Client: What is the target, and where does this minibinder sit on it?

Consultant: It is a DUF2913 family protein from Vibrio, possibly a single domain of it. The site is mostly helical, with an adjoining loop, and presents aromatic and aliphatic side chains among polar and charged ones. Every structure and binding outcome we discuss is predicted rather than measured.

Client: The target's sequence is: MGKNFKHYQALDGLVTSALLALYCTMSQKGGFWTTQRRNEQLVKFIKPTLKKVQFATCKNEIRAMIGIGRRATGNLEQKLWEVNAMNLAYRARFTPADELYIMLNALYEQHQFSSMLENAEEAMEIDTLYMKAKSVENGFDADNNQIKPLTVAVKTQRLDTLIQAVQANGVYRVDIDSVDEQQVNHLLLHRISSPPANEGITRSQAPSLDTVNSHDETFA

The starting binder, 90 residues long, is: SRKKKILELVEEALKKVEHPEDKEELEEIEEEAKTNDDLQDIKQVVYEAVRRTAEKMNNSKNKKRIKEYQKLAAFLADIGFEVKDLSKKQ

The two are predicted to dock like this:
Amino acid sequence: MGKNFKHYQALDGLVTSALLALYCTMSQKGGFWTTQRRNEQLVKFIKPTLKKVQFATCKNEIRAMIGIGRRATGNLEQKLWEVNAMNLAYRARFTPADELYIMLNALYEQHQFSSMLENAEEAMEIDTLYMKAKSVENGFDADNNQIKPLTVAVKTQRLDTLIQAVQANGVYRVDIDSVDEQQVNHLLLHRISSPPANEGITRSQAPSLDTVNSHDETFA
Amino acid sequence: SRKKKILELVEEALKKVEHPEDKEELEEIEEEAKTNDDLQDIKQVVYEAVRRTAEKMNNSKNKKRIKEYQKLAAFLADIGFEVKDLSKKQ
């Protein structure tokens, strides 16, 4: 399981739990909540997480959060919301479906190949790519790197066109695994090995707290 | 089925919340939960509603309104914990 996804999961859990705990406490106690009072409450929630195994990948971020919450001018609540926004952006870019979905949409728009999940009770349509939900789900690791070829079944008179279009996208190399008796082509889509910066998976990394008032522009 | 619990909590809150503005917050969440299958997106809508309610509560000088915001925030926090728990399984 990849470091970036484990880091994302831990950080998302920490940030969202801390924010809800703050607002739950505010609603229970009432009164006026200054930024400093909110900081103190958030540090109280966050500091114990330094000792928990589930947050081990986030220890540097947790220490930075505590530091922000202890400064007279700090605003830890605002920082947590900034991290939440960065976590949503990371999730949107690195879900198992993002790169595949972009490629499938290009195939539809440019080459008129449709796509859907396999349904054993329906006959296969010509020029429609069929994928198993488990193949998509199991083909990626926790860092959203493809770790297994994606499997696709298709009936088509334009197989060469399809293979060229998929490979022109720059994400996949296509192998023909088999052709069955019903002339269904069973394809394997292998992710092309490339630097992480080339595929819209660029210098973005799991969000980090060290960029608020920092000259370091990474979040890792 | 997973969204059923979220919608039940929102419906309970709608029955107990009186101010039209607060009902609108809950109705936005209800609509998102009905129309979006991505629990992470639903979670974000709920968390933003909690944030807005907390800020309105803190900025208000009307003591009756502050109590209404506290009540709304309590409902929204309960919904938020449910969505967070369910979204980990999606």

Let's call the best binder at any point the parent. Does mutating its asparagine 58 to tryptophan give a tighter or a looser binder?

Consultant: Far looser, by prediction. Asn58, on the binder's third helix, rests against the target's Phe32 and hydrogen-bonds to the backbone of neighboring Trp33. The mutant has no reliable pose, so I can only infer that a bulky ring is a poor substitute for a small amide at this loop.

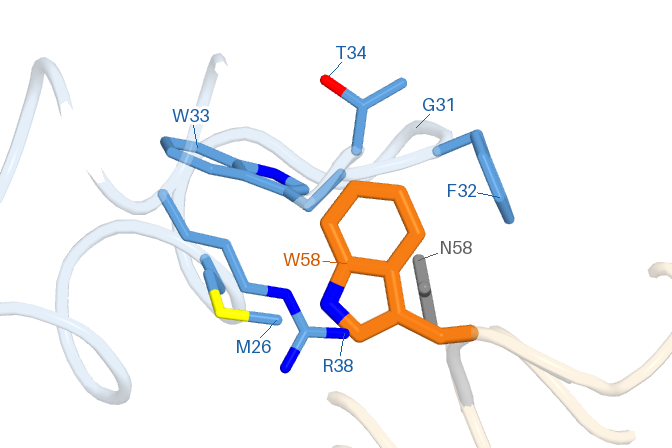
Asparagine 58 to tryptophan, overlaid near target Phe32 and Trp33, with the old side chain gray, the new one orange and target residues blue. Throughout, dashed lines are the polar contacts of just the one model drawn; the text goes by what most predictions agree on, which may be fewer bonds.

Client: So if I change alanine 73 to tyrosine, does binding go down?

Consultant: Yes, it is predicted to drop. Ala73, on the binder's fourth helix, only grazes the target's Ser27. The mutant cannot be placed with confidence; perhaps the long, rigid phenol does not fit the available space.

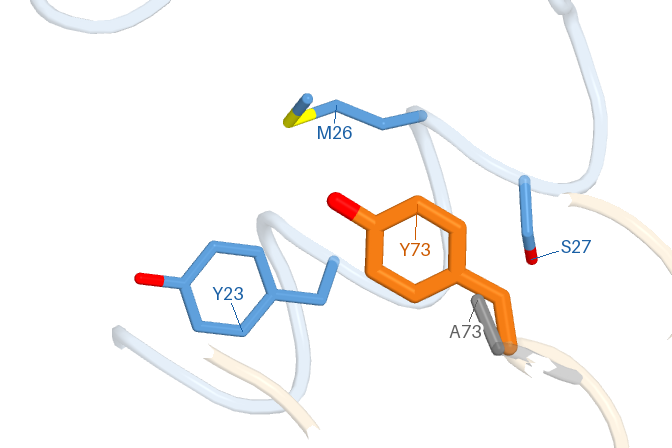
Alanine 73 to tyrosine, overlaid near target Tyr23, Met26 and Ser27.

Client: Tell me whether the aspartate 38 to glutamate mutant gains or loses affinity.

Consultant: It loses predicted affinity. Asp38, in a binder loop, forms a salt bridge with the target's Arg91. Glutamate keeps the charge, so its extra length may be the trouble, although there is no dependable pose to confirm that.

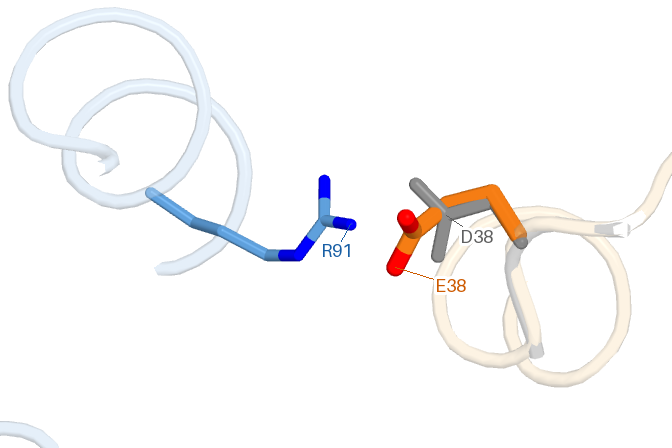
Aspartate 38 to glutamate, overlaid near target Arg91.

Client: How does binding shift, if at all, with glutamine 70 to aspartate?

Consultant: It shifts sharply downward in the prediction. Gln70, on the binder's fourth helix, hydrogen-bonds to the backbone of the target's Ser27. The mutant's placement is uncertain, but aspartate is shorter and lacks the amide's hydrogen-bond donor, so it plausibly cannot keep that link.

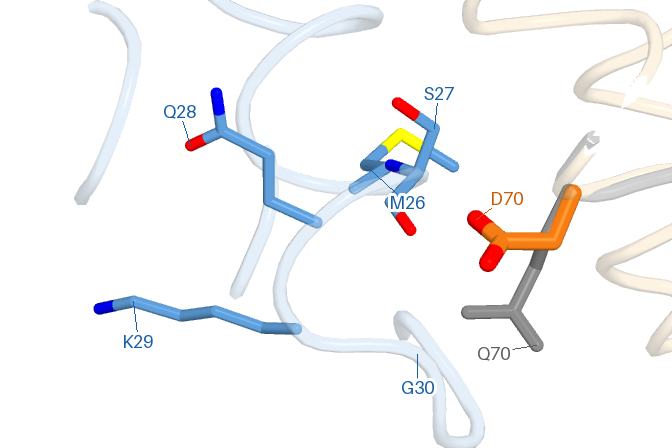
Glutamine 70 to aspartate, overlaid near target Ser27, Gln28 and Lys29.

Client: Suppose the parent acquires asparagine 58 to phenylalanine. Which way does binding move?

Consultant: Steeply downward is the expectation, and no convincing pose emerges. Phenylalanine's side chain cannot reproduce the hydrogen bond to the target's Trp33 backbone. With two aromatic replacements faring badly, the nearby target Phe32 seems a poor reason to put a ring here.

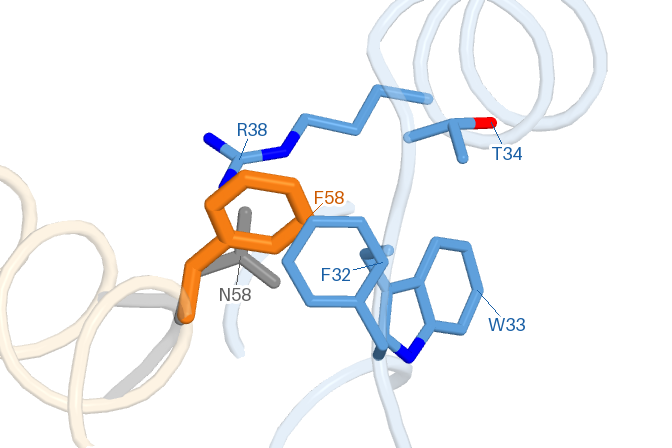
Asparagine 58 to phenylalanine, overlaid near target Phe32, Trp33 and Arg38.

Client: Relative to the parent, is arginine 51 to phenylalanine tighter or looser?

Consultant: Looser, as modelled. Arg51, on the binder's third helix, lies against the target's Trp81. Arginine offers an aromatic ring both a flexible chain and a positive charge. Losing those may matter, though the mutant gives no trustworthy contacts to inspect.

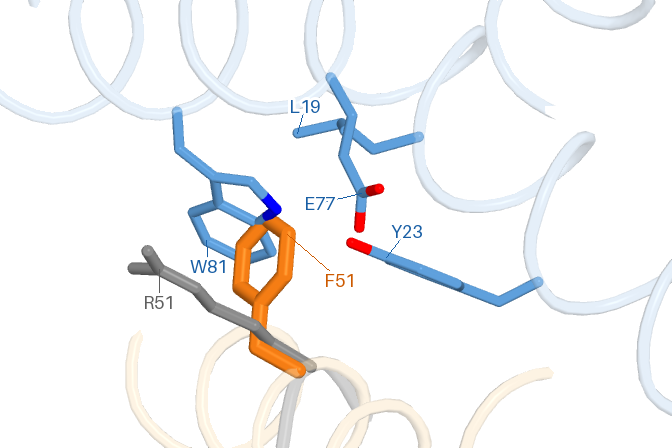
Arginine 51 to phenylalanine, overlaid near target Tyr23, Glu77 and Trp81.

Client: If I change methionine 57 to tryptophan, does binding fall?

Consultant: Yes, computed binding falls. Met57, on the binder's third helix, nestles against the target's Met26. The mutant settles into no clear arrangement. My inference is that a pliable methionine adapts to this surface better than a broad, stiff indole.

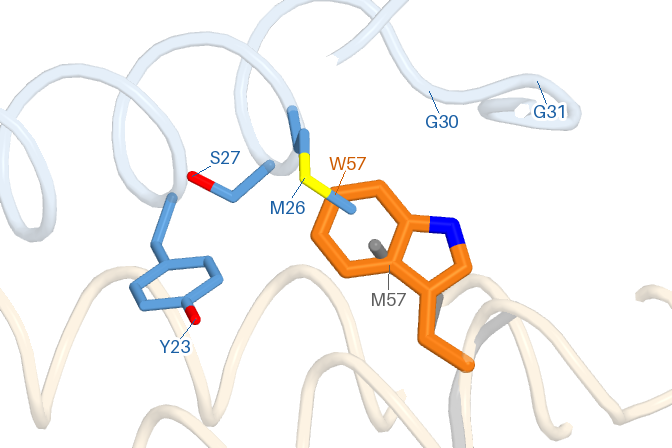
Methionine 57 to tryptophan, overlaid near target Tyr23, Met26 and Ser27.

Client: Does the alanine 73 to leucine mutant gain or lose affinity?

Consultant: It gains a great deal of predicted affinity and becomes the parent. Where alanine only brushes the target's Ser27, leucine presses against both Met26 and Ser27. Elsewhere, binder Tyr47 gains a hydrogen bond to the backbone of target Thr16, and binder Lys84 meets that same threonine. Leucine seems to fill a space that alanine leaves open. Since tyrosine fares worse here, shape probably counts as well as size.

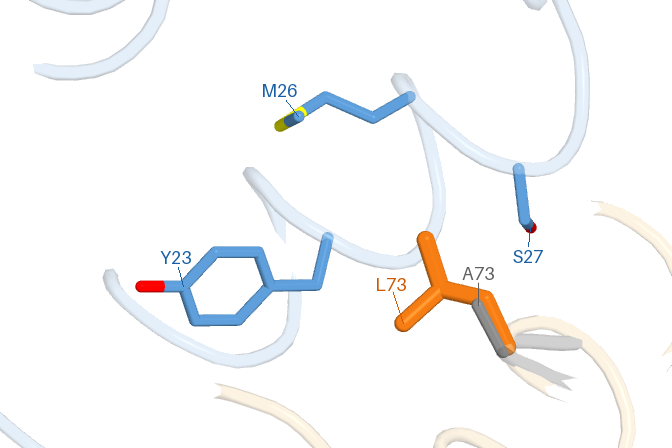
Alanine 73 to leucine, with target Tyr23, Met26 and Ser27.

Client: With Leu73 in place, can you tell me how binding responds to valine 50 to aspartate?

Consultant: The prediction shifts far downward. Val50, on the binder's third helix, sits against the target's Tyr23. The mutant lacks a credible pose, but a likely cost is stripping water from a charged carboxylate to place it against that ring.

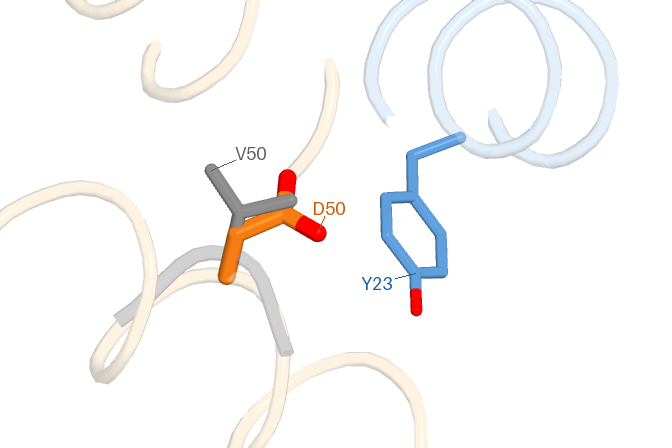
Valine 50 to aspartate, overlaid near target Tyr23.

Client: And if the parent acquires valine 50 to alanine, which direction does binding take?

Consultant: Upward, the prediction says, so Ala50 joins Leu73 in the parent. Alanine keeps the contact with target Tyr23. Relative to the previous parent, binder Glu48 picks up contact with target Trp81, and binder Ala54 with target Met26. A smaller nonpolar side chain may let the helix seat more closely, and alanine also generally suits helices better than valine or aspartate does.

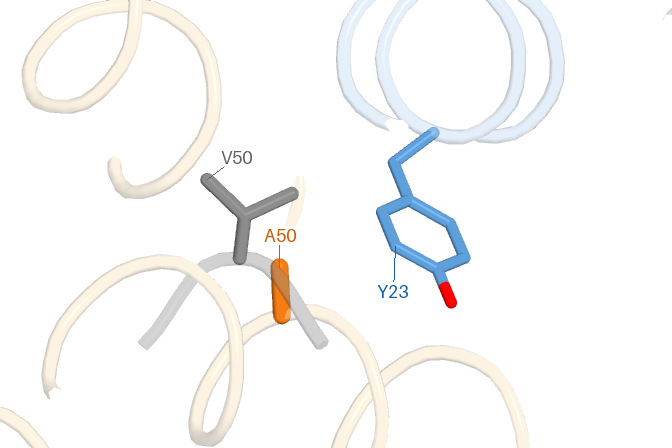
Valine 50 to alanine, beside target Tyr23.

Client: On this new parent, is arginine 51 to phenylalanine a tighter or a looser binder?

Consultant: Looser again in the prediction, this time with a pose to examine. Arginine leans on the target's Trp81, while phenylalanine reaches its Tyr23 and Glu77 as well. The wider contact does not explain the loss. Possibly a positive side chain is better suited to lying near both an indole and an acidic glutamate.

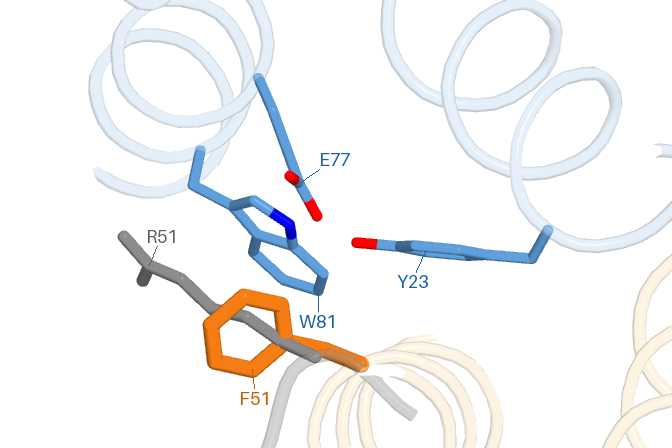
Arginine 51 to phenylalanine, among target Tyr23, Glu77 and Trp81.

Client: So if I introduce tyrosine 47 to leucine, does binding go down?

Consultant: No, predicted binding goes up, and Leu47 is carried forward. On the binder's third helix, tyrosine touches the target's Thr16, Leu20 and Trp81 and hydrogen-bonds to the Thr16 backbone. Leucine keeps just Leu20 and Trp81, both natural partners for a nonpolar chain. Binder Lys43 now contacts and hydrogen-bonds to target Thr16, and binder Gln40 bonds to target Asp12.

There are losses too. Binder Glu55 gives up its salt bridge with target Arg38, though it also escapes the like charge of target Glu77, and binder Phe81 leaves target Cys24. The benefit may come from this overall resettling rather than any single contact.

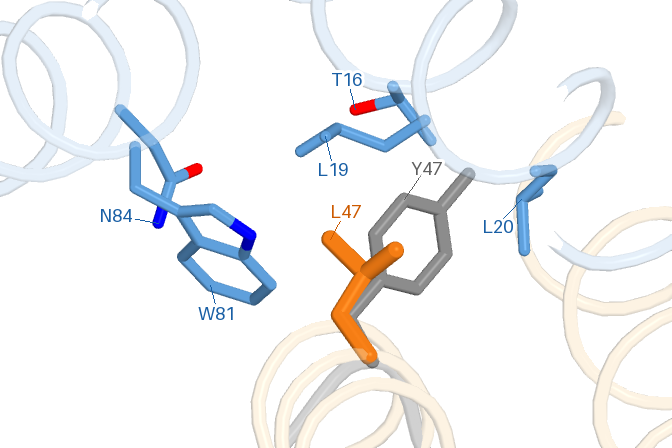
Tyrosine 47 to leucine, with target Thr16, Leu20 and Trp81.

Client: Tell me whether lysine 88 to threonine gains or loses affinity.

Consultant: Neither; computed affinity is about the same, and the parent stays. Lys88, in a binder loop, has no consistent partner on the target, and threonine merely skims the target's Glu109. There appears to be little at stake here.

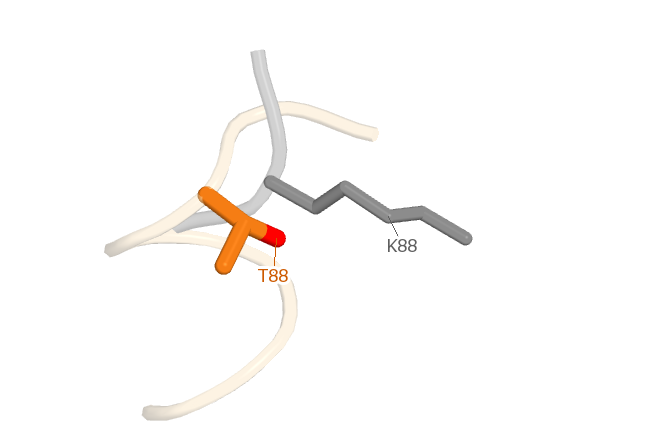
Lysine 88 to threonine, with no target residue close enough to be drawn.

Client: What shift in binding, if any, comes with lysine 84 to leucine?

Consultant: Essentially none is predicted, so lysine stays. From the binder's fourth helix, either side chain lies against the target's Thr16 and Ser17. The pose moves and binder Asp37 meets target Ile192, without a net benefit. Lysine's hydrocarbon stem may already supply what leucine offers.

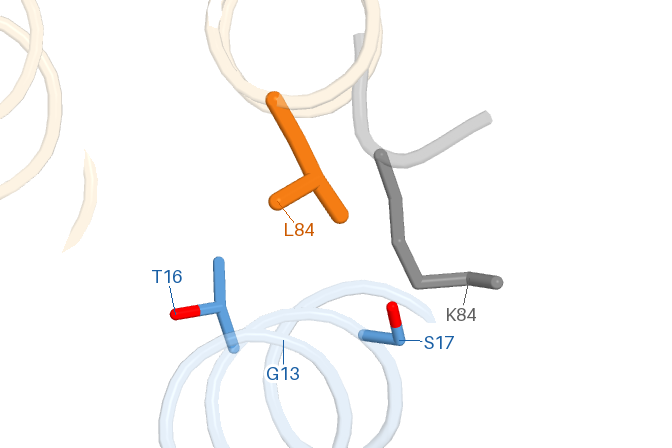
Lysine 84 to leucine, beside target Gly13, Thr16 and Ser17.

Client: Imagine the parent acquires aspartate 41 to serine. Where does binding go?

Consultant: Probably nowhere; the prediction stays flat and the parent is unchanged. Asp41, on the binder's third helix, hardly reaches the target's Arg91, and serine makes no lasting contact. The binder repositions and its Lys84 gains a hydrogen bond to target Ser17, but this aspartate's charge seems dispensable.

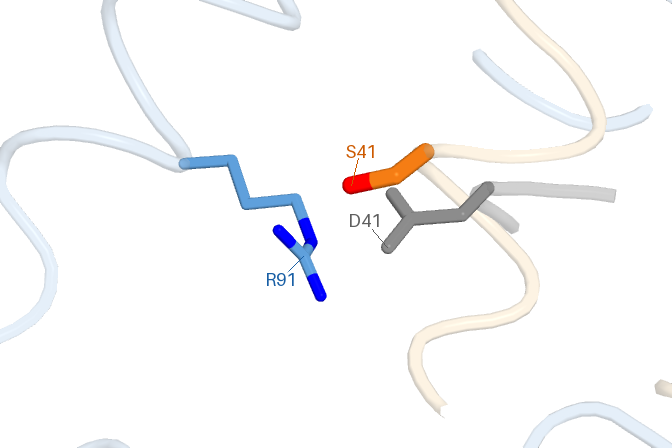
Aspartate 41 to serine, near target Arg91.

Client: Is the alanine 74 to methionine mutant tighter or looser than the parent?

Consultant: Neither; modelled affinity roughly matches, and alanine is retained. From the binder's fourth helix, alanine grazes the target's Ser27, and methionine only grazes Ser27 and Gln28. The pose adjusts, bringing binder Gln70 against target Gly30. Unlike its neighbor at 73, this position apparently has little space to fill at the interface.

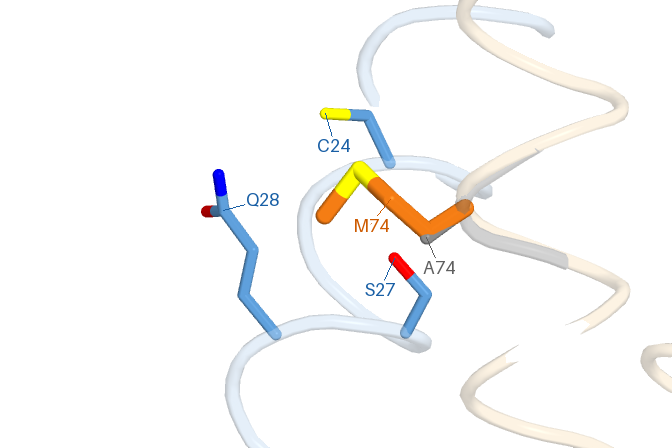
Alanine 74 to methionine, with target Cys24, Ser27 and Gln28.

Client: If I change leucine 47 to tryptophan, does binding drop?

Consultant: No, it is expected to hold steady, and the parent keeps leucine. Tryptophan retains the target's Leu20 and Trp81, adds Thr16 and Leu19, and hydrogen-bonds to the Thr16 backbone. Binder Phe81 regains target Cys24, while binder Lys84 trades contact with target Thr16 for a hydrogen bond to Ser17. The hydrogen bonds from binder Gln40 to target Asp12 and from binder Lys43 to target Thr16 disappear. These changes may cancel out. Because so large a ring is tolerated, smaller size alone cannot explain leucine's advantage over tyrosine.

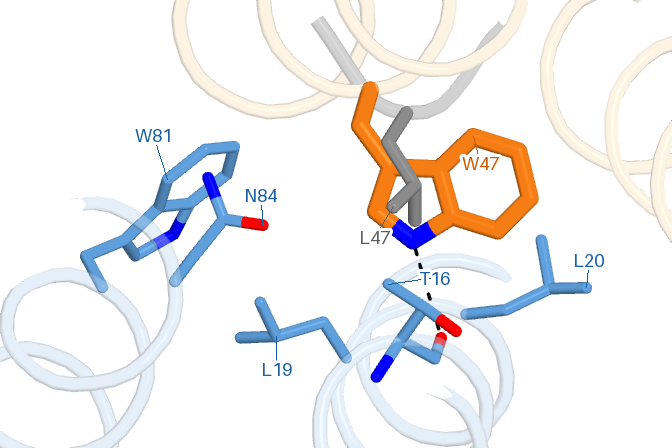
Leucine 47 to tryptophan, among target Thr16, Leu19, Leu20 and Trp81.

Client: Which design comes out best overall?

Consultant: The one combining alanine 73 to leucine, valine 50 to alanine and tyrosine 47 to leucine. It ranks far above the start, with a confidently predicted interface. Its sequence is: SRKKKILELVEEALKKVEHPEDKEELEEIEEEAKTNDDLQDIKQVVLEAARRTAEKMNNSKNKKRIKEYQKLLAFLADIGFEVKDLSKKQ

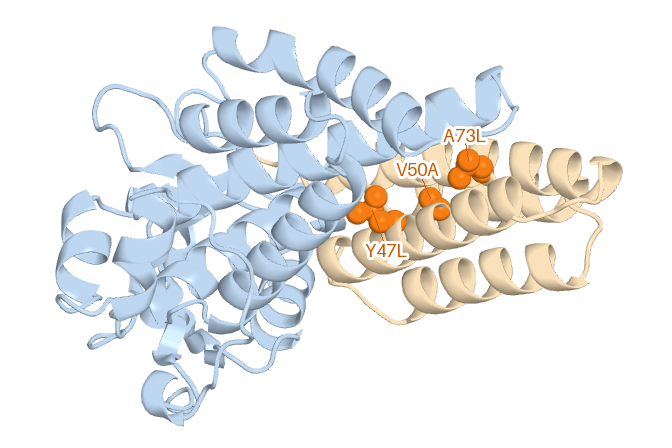
The whole final complex, with the target pale blue, the binder pale orange and the side chains that differ from the start as orange spheres.

Client: What does this target want from a binder, then?

Consultant: The predictions favor a fitted nonpolar center on the binder's third and fourth helices. That means leucine at 73 against the target's Tyr23, Met26 and Ser27, a small alanine at 50 against its Tyr23, and leucine or tryptophan at 47 over its Leu20 and Trp81. Flexible chains are preferred to the rings tried at two other positions: binder Met57 on target Met26, and binder Arg51 on target Trp81.

Around that center, they favor keeping the amides of binder Asn58 and Gln70, which bond to the target's backbone, and binder Asp38 opposite target Arg91. Binder Gln40, Lys43 and Gln44 add polar links, though no mutant tests them directly. The substitutions at binder positions 41, 74, 84 and 88 make little difference. What the predictions argue against in the binder is aromatic bulk at 51, 57, 58 or 73, aspartate at 50 or 70, and the longer glutamate at 38.